The target is 3-deoxy-manno-octulosonate cytidylyltransferase from Chlamydiota: MHKNKSIVCVIPARMQSTRFPRKMVAPLGGKPLIQWAFEGAKKVSFFDKVVVAVDGDELYDVVTGFGGEALITSPDCLSGTDRLIELQQTGKIQGDIWVNWQGDEPFLTEETIASLVQTCDAPGGEIWTLKKKIIKEEEIESPHVVKVVCDARGRALYFSRSCIPSDKKNLYAHVGIYAYTNEALRKIGSFSPSPLEKQERLEQLRYLYHGMQIEVHEISQEIFGIDTKEELAIAEQMCYHFT

The starting binder is a 126-residue nanobody: EVQLVESGGGVVQPGGSLRLSCAASGFTSNRTSMYWYRQAAGIERELIASISSSGRADYVDSVKGRFTISRDNSENTMYLQMNSLRAEDTGLYYCARPNYLSDEDVEYPPSIKLYWGQGTLVTVSS

Predicted complex (target, then binder):
Amino acid sequence: MHKNKSIVCVIPARMQSTRFPRKMVAPLGGKPLIQWAFEGAKKVSFFDKVVVAVDGDELYDVVTGFGGEALITSPDCLSGTDRLIELQQTGKIQGDIWVNWQGDEPFLTEETIASLVQTCDAPGGEIWTLKKKIIKEEEIESPHVVKVVCDARGRALYFSRSCIPSDKKNLYAHVGIYAYTNEALRKIGSFSPSPLEKQERLEQLRYLYHGMQIEVHEISQEIFGIDTKEELAIAEQMCYHFT
Amino acid sequence: EVQLVESGGGVVQPGGSLRLSCAASGFTSNRTSMYWYRQAAGIERELIASISSSGRADYVDSVKGRFTISRDNSENTMYLQMNSLRAEDTGLYYCARPNYLSDEDVEYPPSIKLYWGQGTLVTVSS
Repeated sequence: MHKNKSIVCVIPARMQSTRFPRKMVAPLGGKPLIQWAFEGAKKVSFFDKVVVAVDGDELYDVVTGFGGEALITSPDCLSGTDRLIELQQTGKIQGDIWVNWQGDEPFLTEETIASLVQTCDAPGGEIWTLKKKIIKEEEIESPHVVKVVCDARGRALYFSRSCIPSDKKNLYAHVGIYAYTNEALRKIGSFSPSPLEKQERLEQLRYLYHGMQIEVHEISQEIFGIDTKEELAIAEQMCYHFT
Repeated sequence: EVQLVESGGGVVQPGGSLRLSCAASGFTSNRTSMYWYRQAAGIERELIASISSSGRADYVDSVKGRFTISRDNSENTMYLQMNSLRAEDTGLYYCARPNYLSDEDVEYPPSIKLYWGQGTLVTVSS
């Protein structure tokens, strides 16, 4: 419970990954990667429920084997967001606010999640995400760093893999962690993919394309996600220092 | 094109049994979970049981131990065996499953749609 809202955290996970097959069960400090994400989410004091939305029996058994809660979602889901939508549509879990905690984010903290949901009680709010100021020059031109521009109220105007604004000053990187109202998640589930999201390869452009509000909060915390075997190796070195 | 058809509802005395069936046709995949819901008068439709494509079942507490969900993937049919029926089990029983409308050339499916049957009525009365 947070600001009189029930908050459910869903950790979508699948066994197959293009860049890193079987990433969710790869060991990190002797524990499967998904266990780190689940245990991190369980430390957030205001989550009313934390579940791992898995794509089949193998991940289900891994999660329940370390004492976590798992729910099976279709292996035909192509995105983590689809897994949240399936759980909502079927009624498997319920909540006022839904947090999408990616299974490859083993080190997210309560501070980061509190920043994400700090305005979840605001009237008319729909979707929340995060941004971080770009400091490193190499991030400005990188297509792997998503840029976000916001209006004066902190609402997203656009997201792009290209540099925006064009003068390359005061740039912000999108931090791809989301929260949704239950109503907003239901609306998202009714949308077809948009041409714009396909052109940029950015799912959140579907929400903007259909006129949904995205509020973006700024953070300064470092976020370390794991997409490659090289990043897992770096995380292995780091996890010995987090005791 | 896609269709879910429930059958097996009827009138039964308290303590009795019924077996519901849900025949699925026209779906592109049999790899999704399937679901049983019930709707009593004046109450919203509630999920009561689910079963994965490999046969892993889940139940709500009010039916656990009395109802058994199963599926036959070769016949595209799901079942709900209902034992020790009570008056509060009276209602309209629906099966449901998701379908994903995907473009084979894109990473993001167009949408998830939950499909429903028409329902089959179960009445438990003395």

The site on the target combines acidic residues (D57, D61, D76, D82, E86), a lysine (K92) and packing surfaces around I72, P75, L78, I85 and T90. Numbering is sequential along each chain, not by an antibody scheme. All structures and binding outcomes here are computed, not measured. Each candidate mutates the baseline, the best nanobody so far.

Is P109S a predicted improvement over the starting design? No, it is a large step backward. The CDR3 proline rests against target L78, and the serine variant cannot be placed reliably. Proline's rigid ring may help shape the loop.

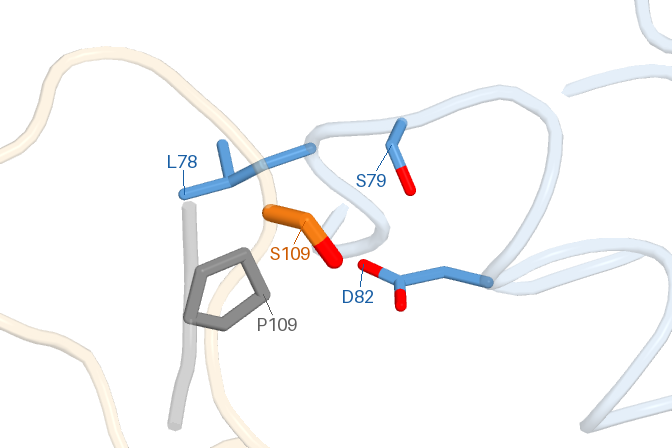
P109S overlaid on the baseline pose, with the old side chain gray, the new one orange and target L78, S79 and D82 blue. Dashes in these pictures mark polar contacts in a single prediction; the text counts only contacts that most of the models share.

Is modelled binding enhanced by Y35H? No, it is greatly diminished. In CDR1, Y35 hydrogen-bonds to target E86 and lies against T90 and K92. Histidine yields no dependable pose, perhaps because its smaller ring cannot cover that surface.

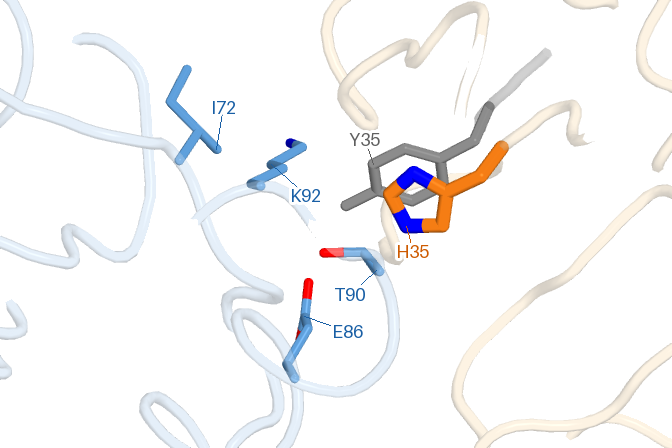
Y35H beside target E86, T90 and K92.

Is S29R expected to bind worse than the baseline? Yes, far worse. This CDR1 serine hydrogen-bonds to target D76. Arginine could in principle pair with that acid, yet no convincing complex emerges, and the contacts do not say why.

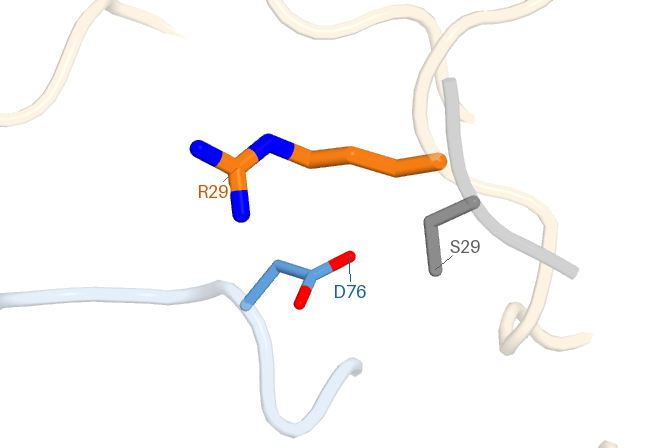
S29R overlaid on the baseline pose near target D76.

Is R31N/R56K/P110Y favourable or unfavourable for predicted binding? Strongly unfavourable, with the pose uncertain. R31 in CDR1 forms a salt bridge with target D76, R56 in CDR2 bridges D57 and D61, and P110 in CDR3 only grazes the target. Disrupted charge pairing is plausible, but no mutation is tested alone.

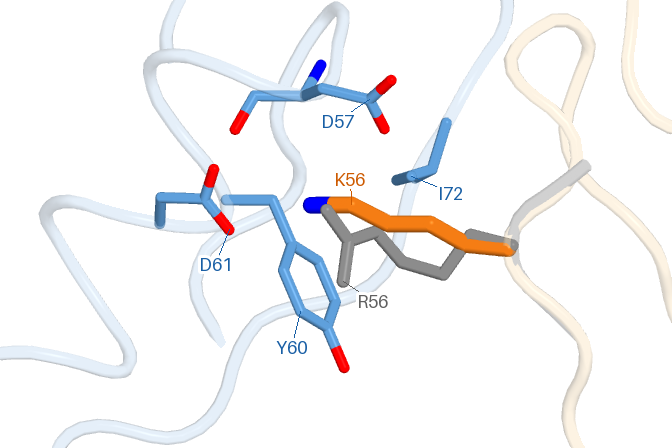
R56K overlaid on the baseline pose near target D57, Y60 and D61.

Does S33W/E107W/P110L improve on the baseline in the model? No, it is a major setback. Binder S33, E107 and P110 make only glancing contacts, and the candidate has no reliable placement. The added bulk may crowd the interface.

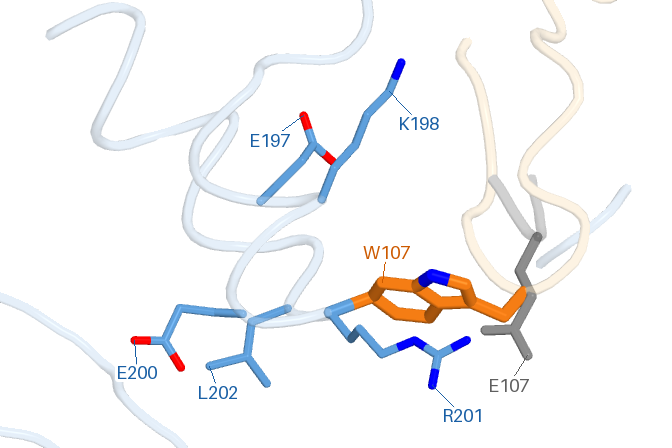
E107W near target E200, R201 and L202.

Is predicted binding enhanced by T32N? Yes, and this becomes the baseline. In CDR1, packing against target S74 gives way to a hydrogen bond, which asparagine's amide is well suited to make. That apparently outweighs losing binder S29's bond to target D76 and binder L114's contact with target Q89.

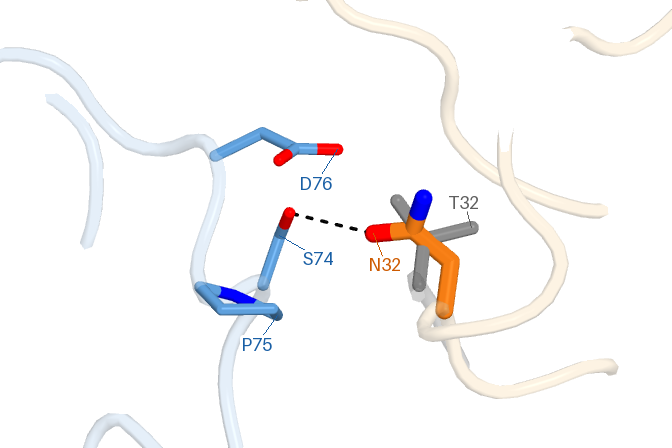
T32N beside target S74, P75 and D76.

Is P110S computed to bind worse than this new baseline? Yes, it is worse. The proline brushes target S192, whereas serine brushes P193 and R206, and binder S52 gains contact with target I72. These shifts explain little, though CDR3 may become more flexible.

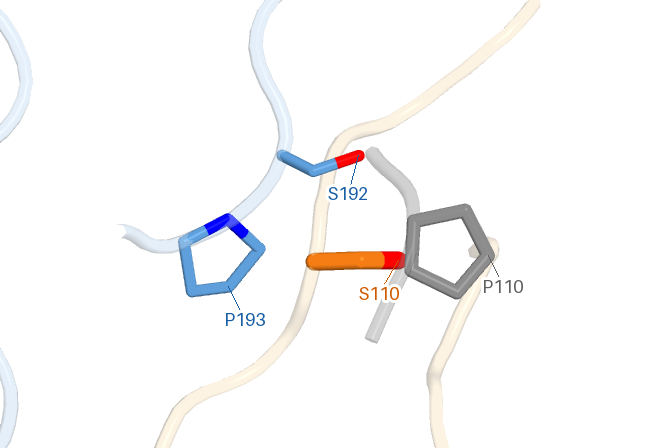
P110S near target S192 and P193.

Do the predictions favour or disfavour N32D/Y35L/Y100R? They heavily disfavour it, and no trustworthy pose results. The mutations replace the amide bonded to target S74, the ring against T90 and K92, and a CDR3 tyrosine that spans S74, D76, C77 and D82 while bonding to E86. Any of these losses could matter.

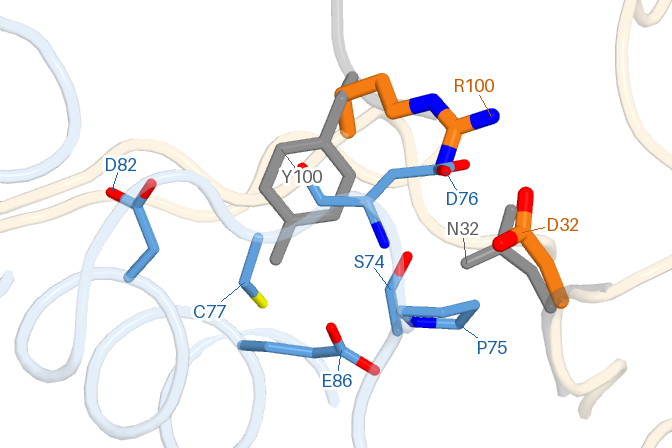
Y100R and N32D overlaid on the baseline pose near target S74, D76 and E86.

Is P98V/V106Y/L114I a predicted improvement? Yes, and all three CDR3 mutations join T32N in the baseline. V98 packs against target E86, which proline scarcely reaches, and I114 covers target Q89 as well as T90. Y106 skims target P193, where valine has no lasting contact. The branched side chains at 98 and 114 may fit the target helix better, though the credit belongs to the set.

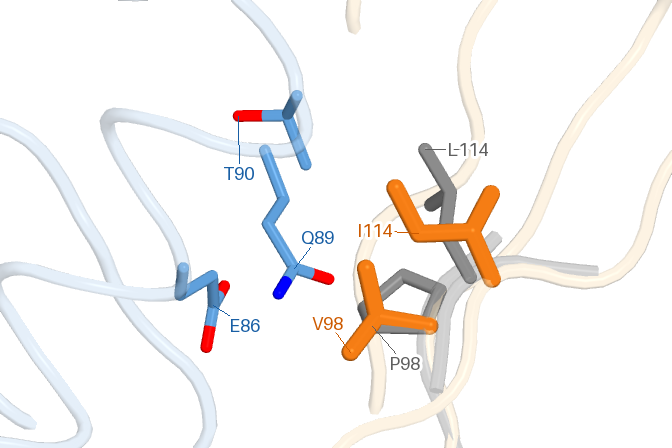
L114I and P98V beside target E86, Q89 and T90.

Is modelled binding enhanced by Y106D? No, it is essentially unaltered, so the baseline stays. The faint touch on target P193 disappears, while binder P110 gains packing against target L78. Position 106 seems to contribute little.

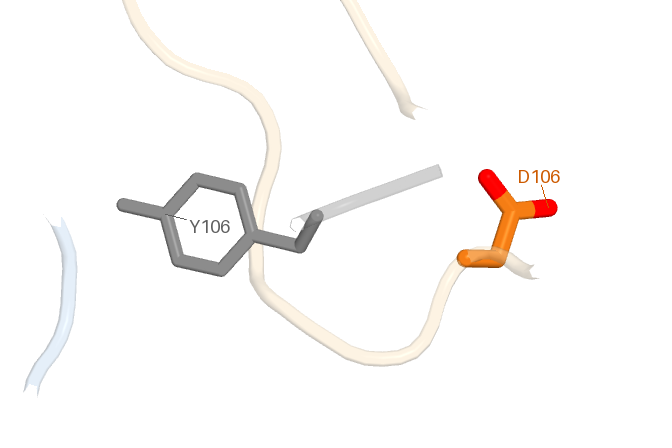
Y106D, with the baseline binder overlaid on the candidate's pose.

Is N32T/V98L/Y100F expected to bind worse than the baseline? Yes, it is worse. T32 gives up the hydrogen bond to target S74. F100, lacking a hydroxyl, loses the bond to target E86, along with the D82 contact. L98 adds packing against target T90, but binder Y37 loses its own. Binder S29 and Y35 regain hydrogen bonds, apparently without making up the difference.

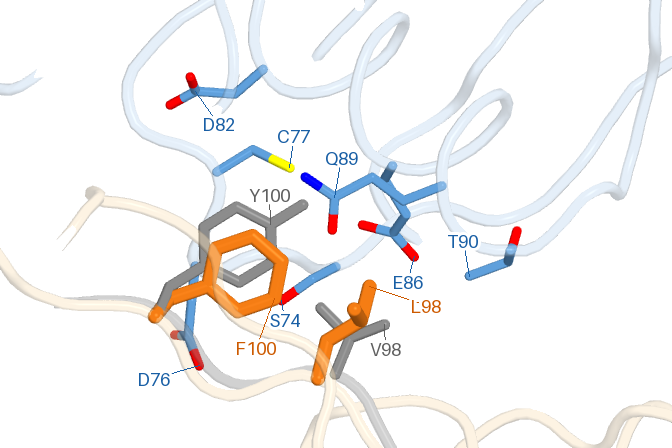
Y100F and V98L near target S74, D82, E86 and T90.

Is S52F favourable or unfavourable for computed binding? Unfavourable. This CDR2 position extends its packing from target I72 to T73 and S74, and binder R31 and S53 gain hydrogen bonds to target D76. However, binder N32 and S50 lose their bonds to target S74 and K92, and R31 leaves target P75. The large ring seems to gain contact by unsettling its neighbours.

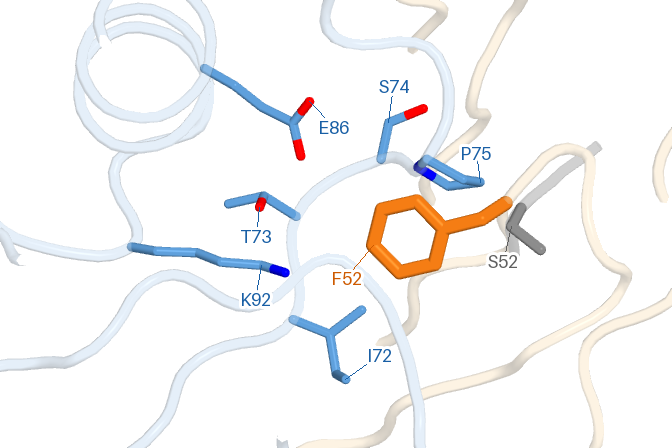
S52F near target I72, T73 and S74, with the baseline binder overlaid on the candidate's pose.

Does Y106F improve on the baseline in the model? No, it is on par and is not kept. A marginal contact with target P193 becomes one with K198, suggesting that this hydroxyl is dispensable.

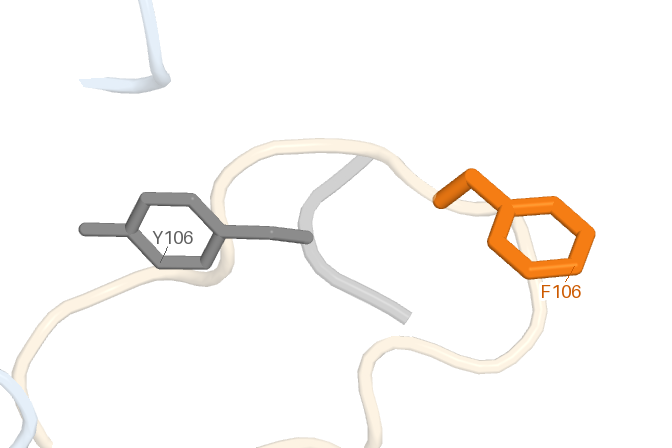
Y106F, with the baseline binder overlaid on the candidate's pose.

Is predicted binding enhanced by Y35N/P110G/I112T? No, it is sharply diminished, and the pose is unresolved. In the baseline, Y35 lies against target T90 and K92, P110 against S190, and I112 against I85 and E86. Smaller side chains probably sacrifice packing, although their separate effects are unknown.

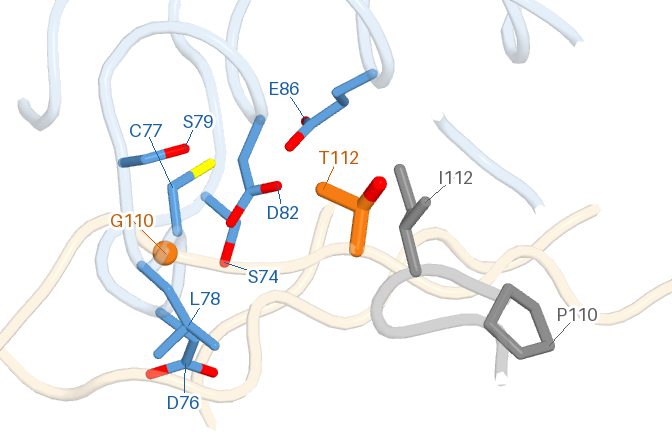
I112T and P110G overlaid on the baseline pose near target L78, D82 and E86.

Is N32Y/S52T/Y100M computed to bind worse than the baseline? Yes, it is worse. Y32 packs against target S74 and D76, hydrogen-bonding to D76 instead of S74, and T52 keeps the contact with target I72. M100 retains only target D76 from tyrosine's broad footprint and loses the E86 bond, a likely but unproven cause.

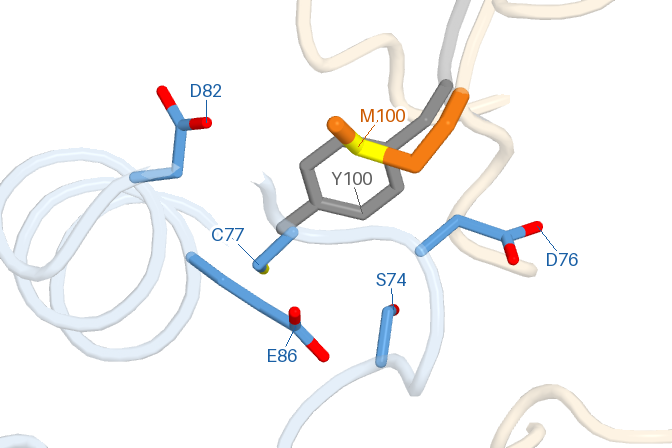
Y100M near target S74, D76, C77, D82 and E86.

Do the predictions favour or disfavour Y35N/S50A/P109Y? They strongly disfavour it, leaving no credible pose. The candidate removes the ring against target T90 and K92, deletes a CDR2 hydroxyl bonded to K92, and replaces a proline that now only grazes target F191 and S192. Lost support around K92 and an altered CDR3 shape could both contribute.

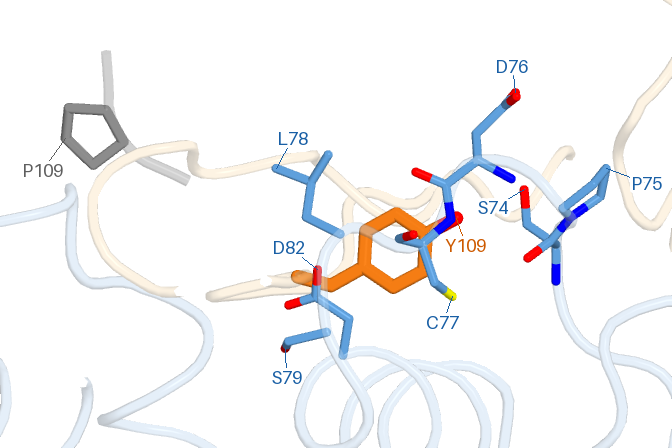
P109Y overlaid on the baseline pose near target L78, S79 and D82.

The best design overall carries T32N/P98V/V106Y/L114I, has a confidently modelled interface and is predicted to bind far better than the start: EVQLVESGGGVVQPGGSLRLSCAASGFTSNRNSMYWYRQAAGIERELIASISSSGRADYVDSVKGRFTISRDNSENTMYLQMNSLRAEDTGLYYCARVNYLSDEDYEYPPSIKIYWGQGTLVTVSS

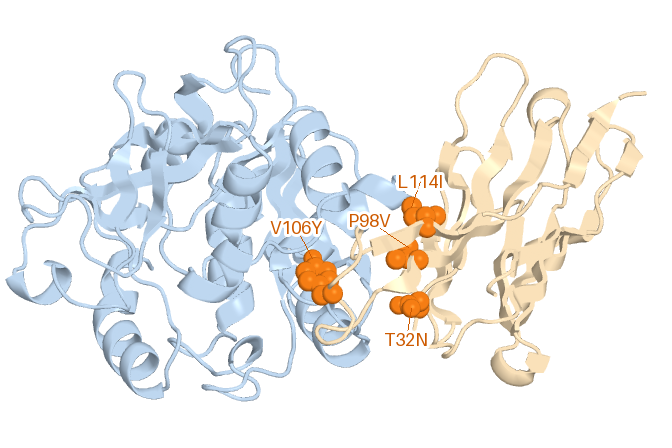
The final complex, with the target pale blue, the binder pale orange and the mutated side chains as orange spheres.

The predictions favour a binder that matches this target's charges: R31 against target D76, R56 against D57 and D61, and D58, helped by S50, against K92. They also favour an amide at binder position 32 to bond with target S74, a tyrosine at 35 to cover T90 and K92, and a tyrosine at 100 to span the S74 loop and reach E86. Binder Y37 and S54 add hydrogen bonds, while branched hydrophobic residues at 98, 112 and 114 line the target helix from I85 to T90. Several of these preferences rest on contacts or combined mutations rather than isolated changes.

Binder position 106 tolerates both aromatic and acidic side chains. The predictions argue against a bulky ring at 52, arginine at 29, replacing the prolines at 109 and 110, or giving up the tyrosines at 35 and 100.